# Changing a nanobody against a DUF2599 domain

The surface this nanobody covered was largely helical, with alanines, asparagines and several large hydrophobic side chains, edged by loops. It belonged to a DUF2599 domain-containing protein from Catenibacterium, of which the sequence here may be a single domain. All structures were modeled, and each verdict on binding is a prediction drawn from a computed interface rather than a measurement.

Target: MDMLKASIKTYTYNEYFKSVKWITRKGVVSLSITPTSKLYGRTYNNANVLAVHAATAWSLLYKKHKSSSKWKNTASLEAQFNCHVIFAGPNKTPWNIEPHRTETNWAIVVKNFCNP

Starting nanobody: QVQLQESGGGLVQAGGSLRLSCAASGNTNRIILTGWYRQAPGKERELVASIILVKYTNYADSVKGRFTISRDNAKNTVYLQMNSLKPEDTAVYYCAASEGFSDPRALFTPSGMNYWGQGTQVTVSS

Co-folded model of the target and the binder:
Amino acid sequence: MDMLKASIKTYTYNEYFKSVKWITRKGVVSLSITPTSKLYGRTYNNANVLAVHAATAWSLLYKKHKSSSKWKNTASLEAQFNCHVIFAGPNKTPWNIEPHRTETNWAIVVKNFCNP
Amino acid sequence: QVQLQESGGGLVQAGGSLRLSCAASGNTNRIILTGWYRQAPGKERELVASIILVKYTNYADSVKGRFTISRDNAKNTVYLQMNSLKPEDTAVYYCAASEGFSDPRALFTPSGMNYWGQGTQVTVSS
């Protein structure tokens, strides 16, 4: 991972994210994420390259939004985010990640379409 | 187009340790998940541990705390470190891999795996 990461050009927050905003739907708070093509799996025909971009984008997202009063359950949010990067793709945007969710088990997160 | 080769199985006393290796060769760029399954005589093949390239690991409850899955990307190899082995861990251990962005409902099941190794026997004596 780290050696491959060092050889891959990564991008800035605004290059990964077209829009990131807090929304509330029927009383449920979500961080609603519209990614750019730099986070689409199809942009990279290499799973290791996608993993580097997902990790970089998560770090940028976390840094910018972690101080929000709505931010909680960081491990679950990370699982939801990376699940969307890997499995949801561009046809299921925006990607909504939900702070009230506590599930961190990847098998369960994926089986529930990234929103356990 | 991907070949998976397990190694490291064998006979070990209860309480002992083994390290299984799964070396991948061929066109591995699309592999997103690698996992270890095991099958004891008369039992269904069950998931033991899995790893996704973003470092997300998953373990069966029966092995949590005793087994560790890890990946060496430079060697295209996934490892299963098995500690505190018990007789009930006796099984054939299979490496399996899933590529691309598969249906989430099938991921982590045997039917969702694109490639399988031949298996390596682990026998834990009492």

Residues are numbered sequentially along each chain, not by an antibody scheme. Each candidate was built from the running best and compared with it, beginning with the starting nanobody.

## Arginine 30 to tyrosine and leucine 53 to alanine

The binder's Arg30, in the CDR1 loop, hydrogen-bonded to the target's Asn45, while Leu53, in CDR2, rested against the target's Ala47 and Ala51. Replacing both was predicted to be damaging, and the candidate was dropped. It could not be placed reliably on the target. Shortening residue 53 may have left a gap over the alanines, but neither change could be blamed individually.

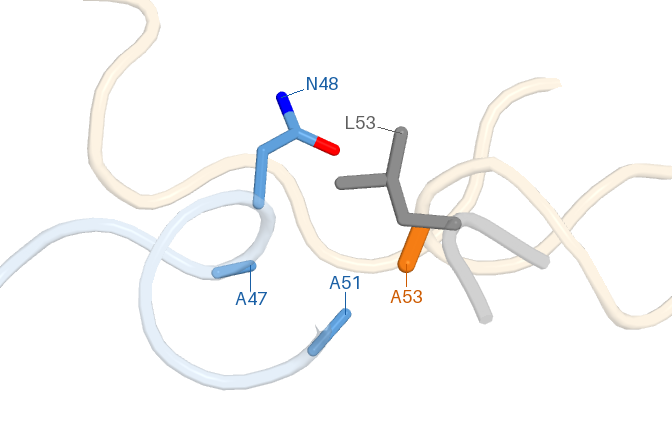
Leucine 53 to alanine near the target's Ala47, Asn48 and Ala51, with the old side chain gray, the new one orange and target residues blue. In every panel, a dashed line is a polar contact in that particular model; the description keeps to bonds found in a majority of the models.

## Tyrosine 56 to phenylalanine and phenylalanine 108 to methionine

Tyr56, in CDR2, lay against the target's Asn82 and Trp106 and hydrogen-bonded to Asn82. Phe108, in CDR3, covered the target's Ala107 and Val110. This pair of changes was also inferior by the score, leaving the starting design in place. No trustworthy arrangement of the complex emerged. Losing the tyrosine hydroxyl, the ring at 108, or both could have been responsible.

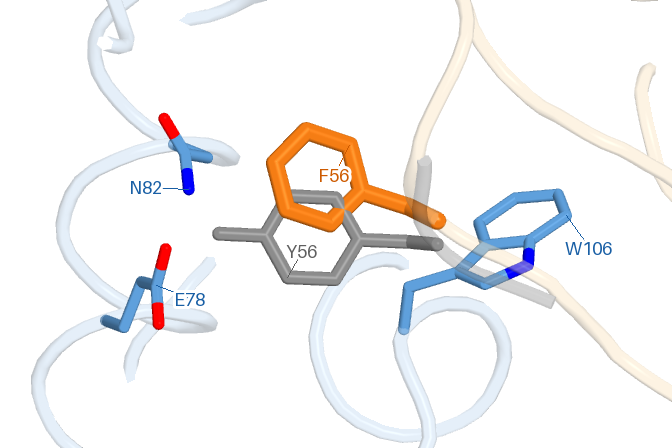
Tyrosine 56 to phenylalanine beside the target's Glu78, Asn82 and Trp106.

## Asparagine 29 to leucine

Asn29, in CDR1, touched and hydrogen-bonded to the target's Asn46, and its backbone bonded to that of Ala47. Leucine was predicted to be tolerated, with no gain to carry forward. The hydrogen bond to Asn46 disappeared, but the packing and backbone bond survived, suggesting that these mattered more. Elsewhere, the binder's Phe101 reached the target's Arg42, while Tyr56 stopped resting on Asn82.

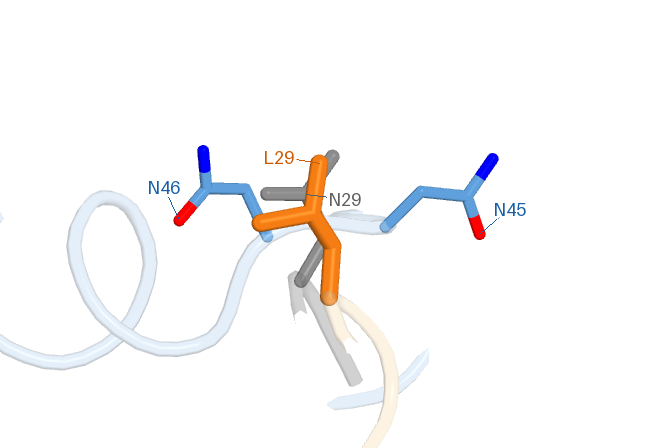
Asparagine 29 to leucine near the target's Asn45 and Asn46.

## Leucine 53 to isoleucine

Leu53 spanned the target's Ala47 and Ala51. Its isomer was predicted to stabilize the complex, and this candidate became the running best. Ile53 retained Ala51, and the binder's Ile32 moved its contact from the target's Ile86 to Phe87. Isoleucine branches closer to the backbone and may have fitted the small alanine side chains better, although the contacts alone showed no obvious gain.

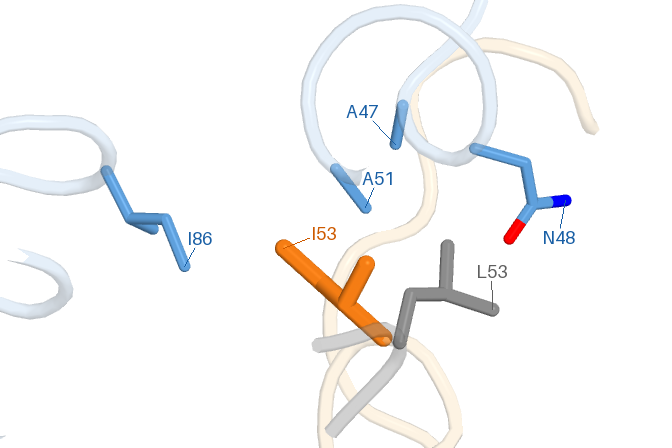
Leucine 53 to isoleucine among the target's Ala47, Asn48, Ala51 and Ile86.

## Isoleucine 32 to tyrosine

Ile32, in CDR1, now leaned on the target's Phe87. Tyrosine was computed to be unfavorable and was not kept. Its ring met the target's Ile86 instead, the nanobody shifted, and the binder's Asn29 lost its hydrogen bond to Asn46. The larger side chain probably could not fit without displacing its neighbors.

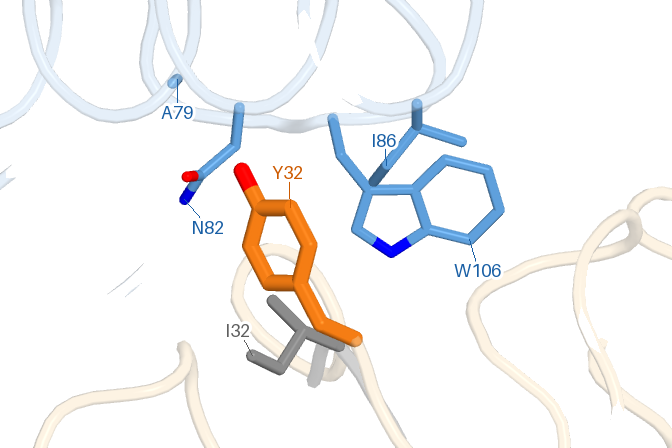
Isoleucine 32 to tyrosine, with the old binder laid onto the new pose, near the target's Ala79, Asn82, Ile86 and Trp106.

## Arginine 30 to lysine

In the running best, Arg30 only grazed the target's Ala47. Lysine was neutral by the score, so arginine stayed. Lys30 found no lasting partner on the target. The change preserved the positive charge and gave up little contact, which may explain the indifference.

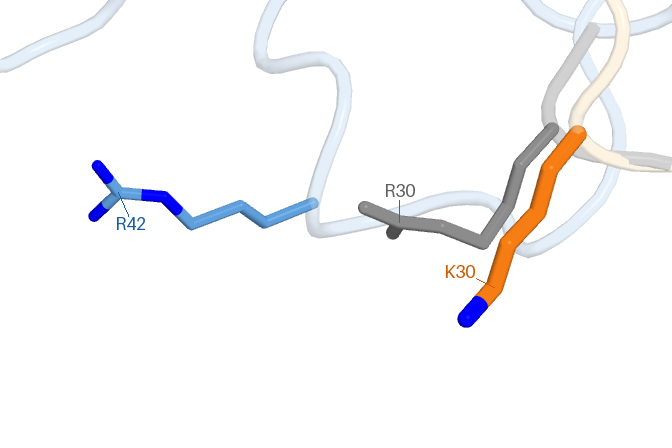
Arginine 30 to lysine near the target's Arg42.

## Asparagine 29 to glutamine

Asn29 still held the target's Asn46 and the backbone of Ala47. Lengthening it to glutamine was predicted to leave binding about the same, and the running best stood. Like leucine, Gln29 lost the hydrogen bond to Asn46 but kept the packing and backbone bond. Backbone placement therefore seemed more important here than side-chain identity.

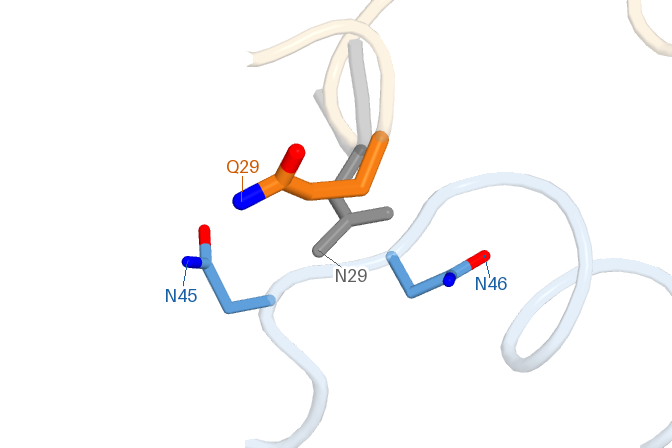
Asparagine 29 to glutamine beside the target's Asn45 and Asn46.

## Lysine 55 to isoleucine

Lys55, in CDR2, formed a salt bridge with the target's Glu78. Isoleucine was predicted to weaken binding, and lysine was retained. Ile55 merely brushed the target's Ala51. A short, uncharged side chain cannot pair with a carboxylate, so the missing salt bridge was the likely cost.

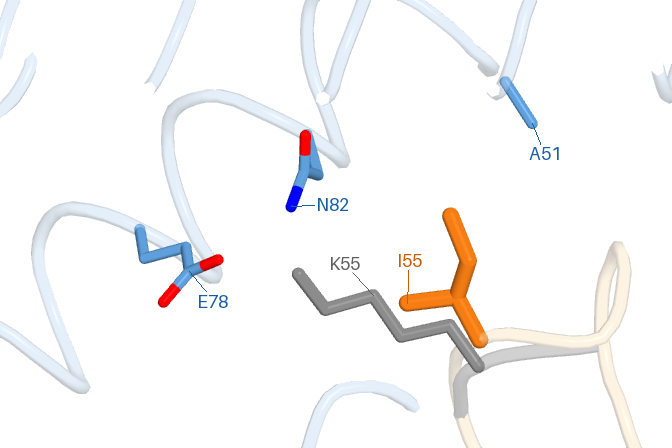
Lysine 55 to isoleucine near the target's Ala51, Glu78 and Asn82.

## Arginine 30 to aspartate

This change reversed the charge of a residue that had only a glancing contact with the target's Ala47. It was predicted to destabilize the complex and was discarded. Asp30 made no persistent contact, but neither had the tolerated lysine, so contacts did not explain the difference. A longer-range effect of charge was one possibility.

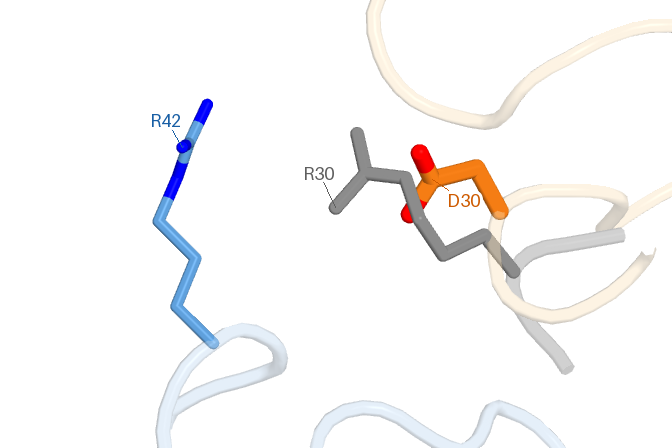
Arginine 30 to aspartate near the target's Arg42.

## Arginine 105 to phenylalanine

Arg105, in CDR3, lay along the target's Lys111 in the running best. Phenylalanine was predicted to be severely damaging, and arginine remained. The candidate had no dependable position on the target, so its contacts could not be read. A rigid hydrophobic ring may have been a poor substitute for a flexible, charged chain that can pack along its length while its tip stays in water.

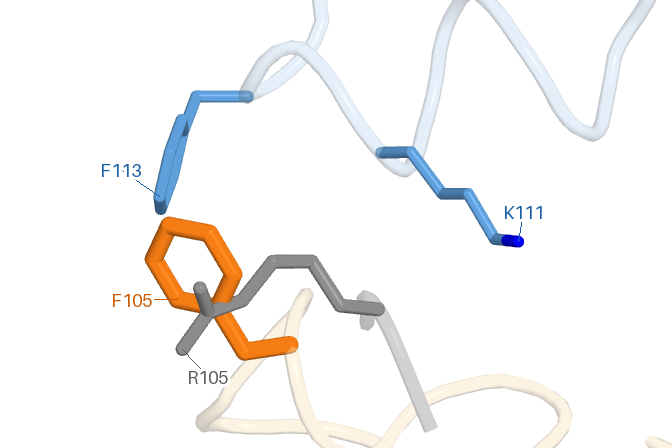
Arginine 105 to phenylalanine beside the target's Lys111 and Phe113.

## Isoleucine 52 to valine

Ile52, in CDR2, sat against the target's Trp106. Trimming it by one carbon was computed to be favorable, giving a new running best. Val52 kept the contact, and the binder's Val54 and Phe108 now reached Trp106 too. The smaller side chain may have let its neighbors close around the tryptophan.

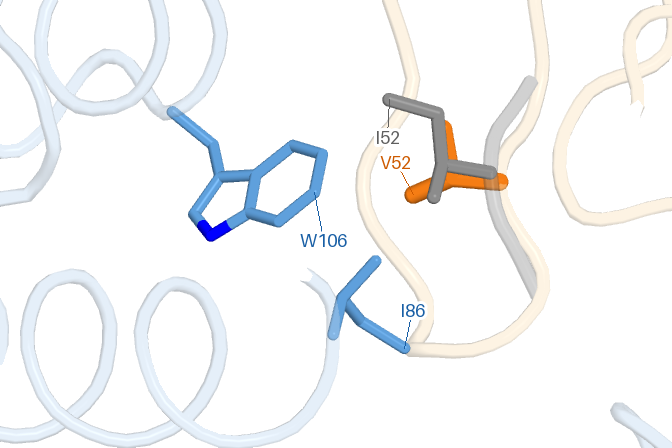
Isoleucine 52 to valine near the target's Ile86 and Trp106.

## Glycine 100 to asparagine

Gly100, in CDR3, was at the very edge of contact with the target's Phe87. The asparagine candidate was superior by the score and was carried forward. Asn100 remained just as peripheral, but other contacts rearranged. The binder's Pro104 gained the target's Phe87 as Ile32 lost it, Ile53 exchanged Ile86 for Asn48, and Arg30 hydrogen-bonded to the target's backbone at Tyr44. Replacing a flexible glycine may have helped indirectly by restraining the loop.

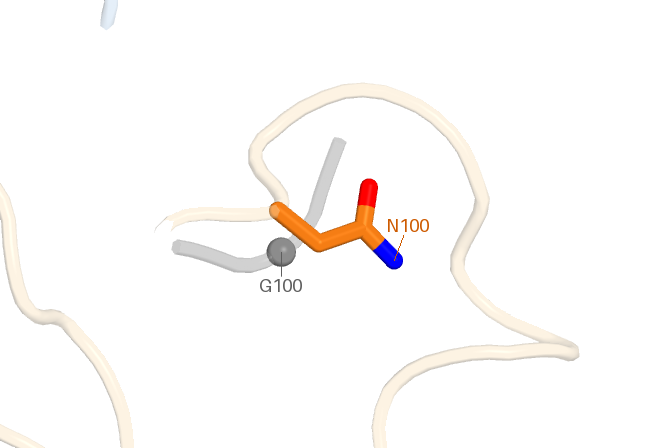
Glycine 100 to asparagine, with no target residue close enough to be drawn.

## Phenylalanine 101 to methionine and phenylalanine 108 to tyrosine

In CDR3, Phe101 covered the target's Gly41 and Ile86, and Phe108 touched Trp106, Ala107 and Val110. Together, the changes were predicted to strengthen binding, and both entered the running best. Met101 kept both partners, whereas Tyr108 kept only Ala107 and the binder's Leu107 took up Val110. Arg30 lost its bond to Tyr44, and Ile53 left Asn48. Flexible methionine may have settled more comfortably, but the contacts offered no clear explanation, and neither change could be credited alone.

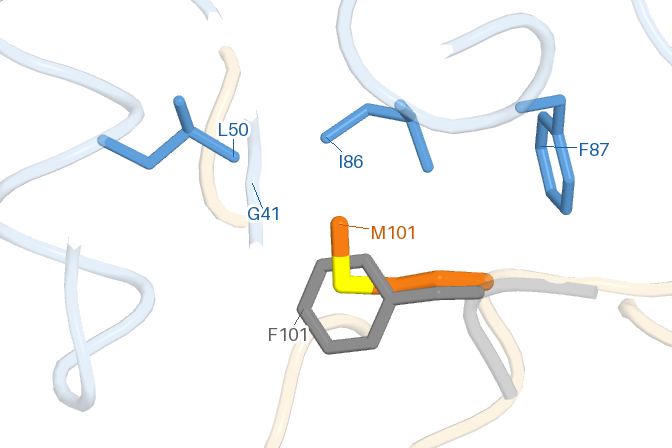
Phenylalanine 101 to methionine among the target's Gly41, Leu50, Ile86 and Phe87.

## Arginine 30 to aspartate, with the altered loops

Arg30 once more just skimmed the target's Ala47. In this background, aspartate was computed to be strongly unfavorable and was set aside. Asp30 faintly touched the target's Asn45, and the binder's Met101 gained Phe87. Such small differences did not account for the large penalty, though its recurrence supported the inference that negative charge was unwelcome here.

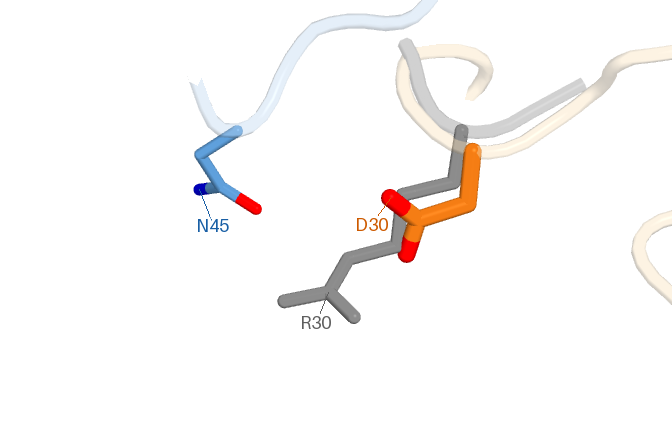
Arginine 30 to aspartate beside the target's Asn45.

## Serine 102 to arginine

Ser102, in CDR3, had only marginal contact with the target's Phe87. Arginine was predicted to be tolerated without benefit, so serine stayed. Arg102 was equally marginal, and its extra length probably extended into solvent.

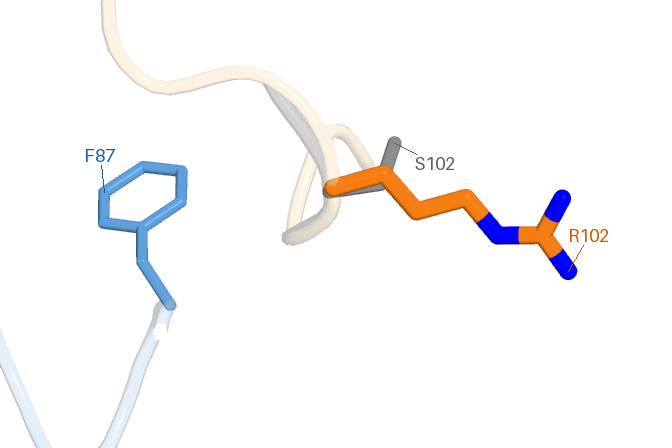
Serine 102 to arginine near the target's Phe87.

## What this target wants from a binder

The best design overall combined isoleucine 52 to valine, leucine 53 to isoleucine, glycine 100 to asparagine, phenylalanine 101 to methionine and phenylalanine 108 to tyrosine. It was far superior to the start by the score, and its interface was modeled with confidence.

Final nanobody: QVQLQESGGGLVQAGGSLRLSCAASGNTNRIILTGWYRQAPGKERELVASIVIVKYTNYADSVKGRFTISRDNAKNTVYLQMNSLKPEDTAVYYCAASENMSDPRALYTPSGMNYWGQGTQVTVSS

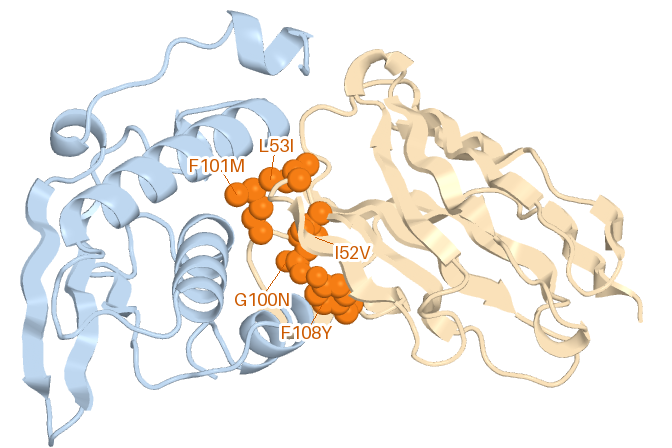
The final complex, with the target pale blue, the binder pale orange and side chains that differ from the start shown as orange spheres.

The predictions favored compact, branched hydrophobic side chains in CDR2. Val52 met the target's Trp106, Ile53 covered Ala47 and Ala51, and Val54 lay among Ala51, Asn82, Ile86 and Trp106. CDR3 extended this nonpolar cover, with Met101 on Gly41 and Ile86, Pro104 and Leu107 sharing Phe87 and Val110, and Tyr108 on Ala107. The binder's Arg105 finished against Phe113, and asparagine was preferred to glycine at 100, probably for loop shape.

Polar contacts completed the modeled interface. Binder position 55 favored a positive side chain facing the target's Glu78, and Tyr56 hydrogen-bonded to Asn82 and the backbone of Ala79. Position 29 bonded to the target's Ala47 through its backbone and accepted different side chains. The framework's Asn73 bonded to the target's Asp2, though its importance was untested.

The predictions favored keeping arginine or lysine at binder position 30, and avoiding aspartate there, a bulky tyrosine at 32, an uncharged isoleucine at 55 and phenylalanine at 105.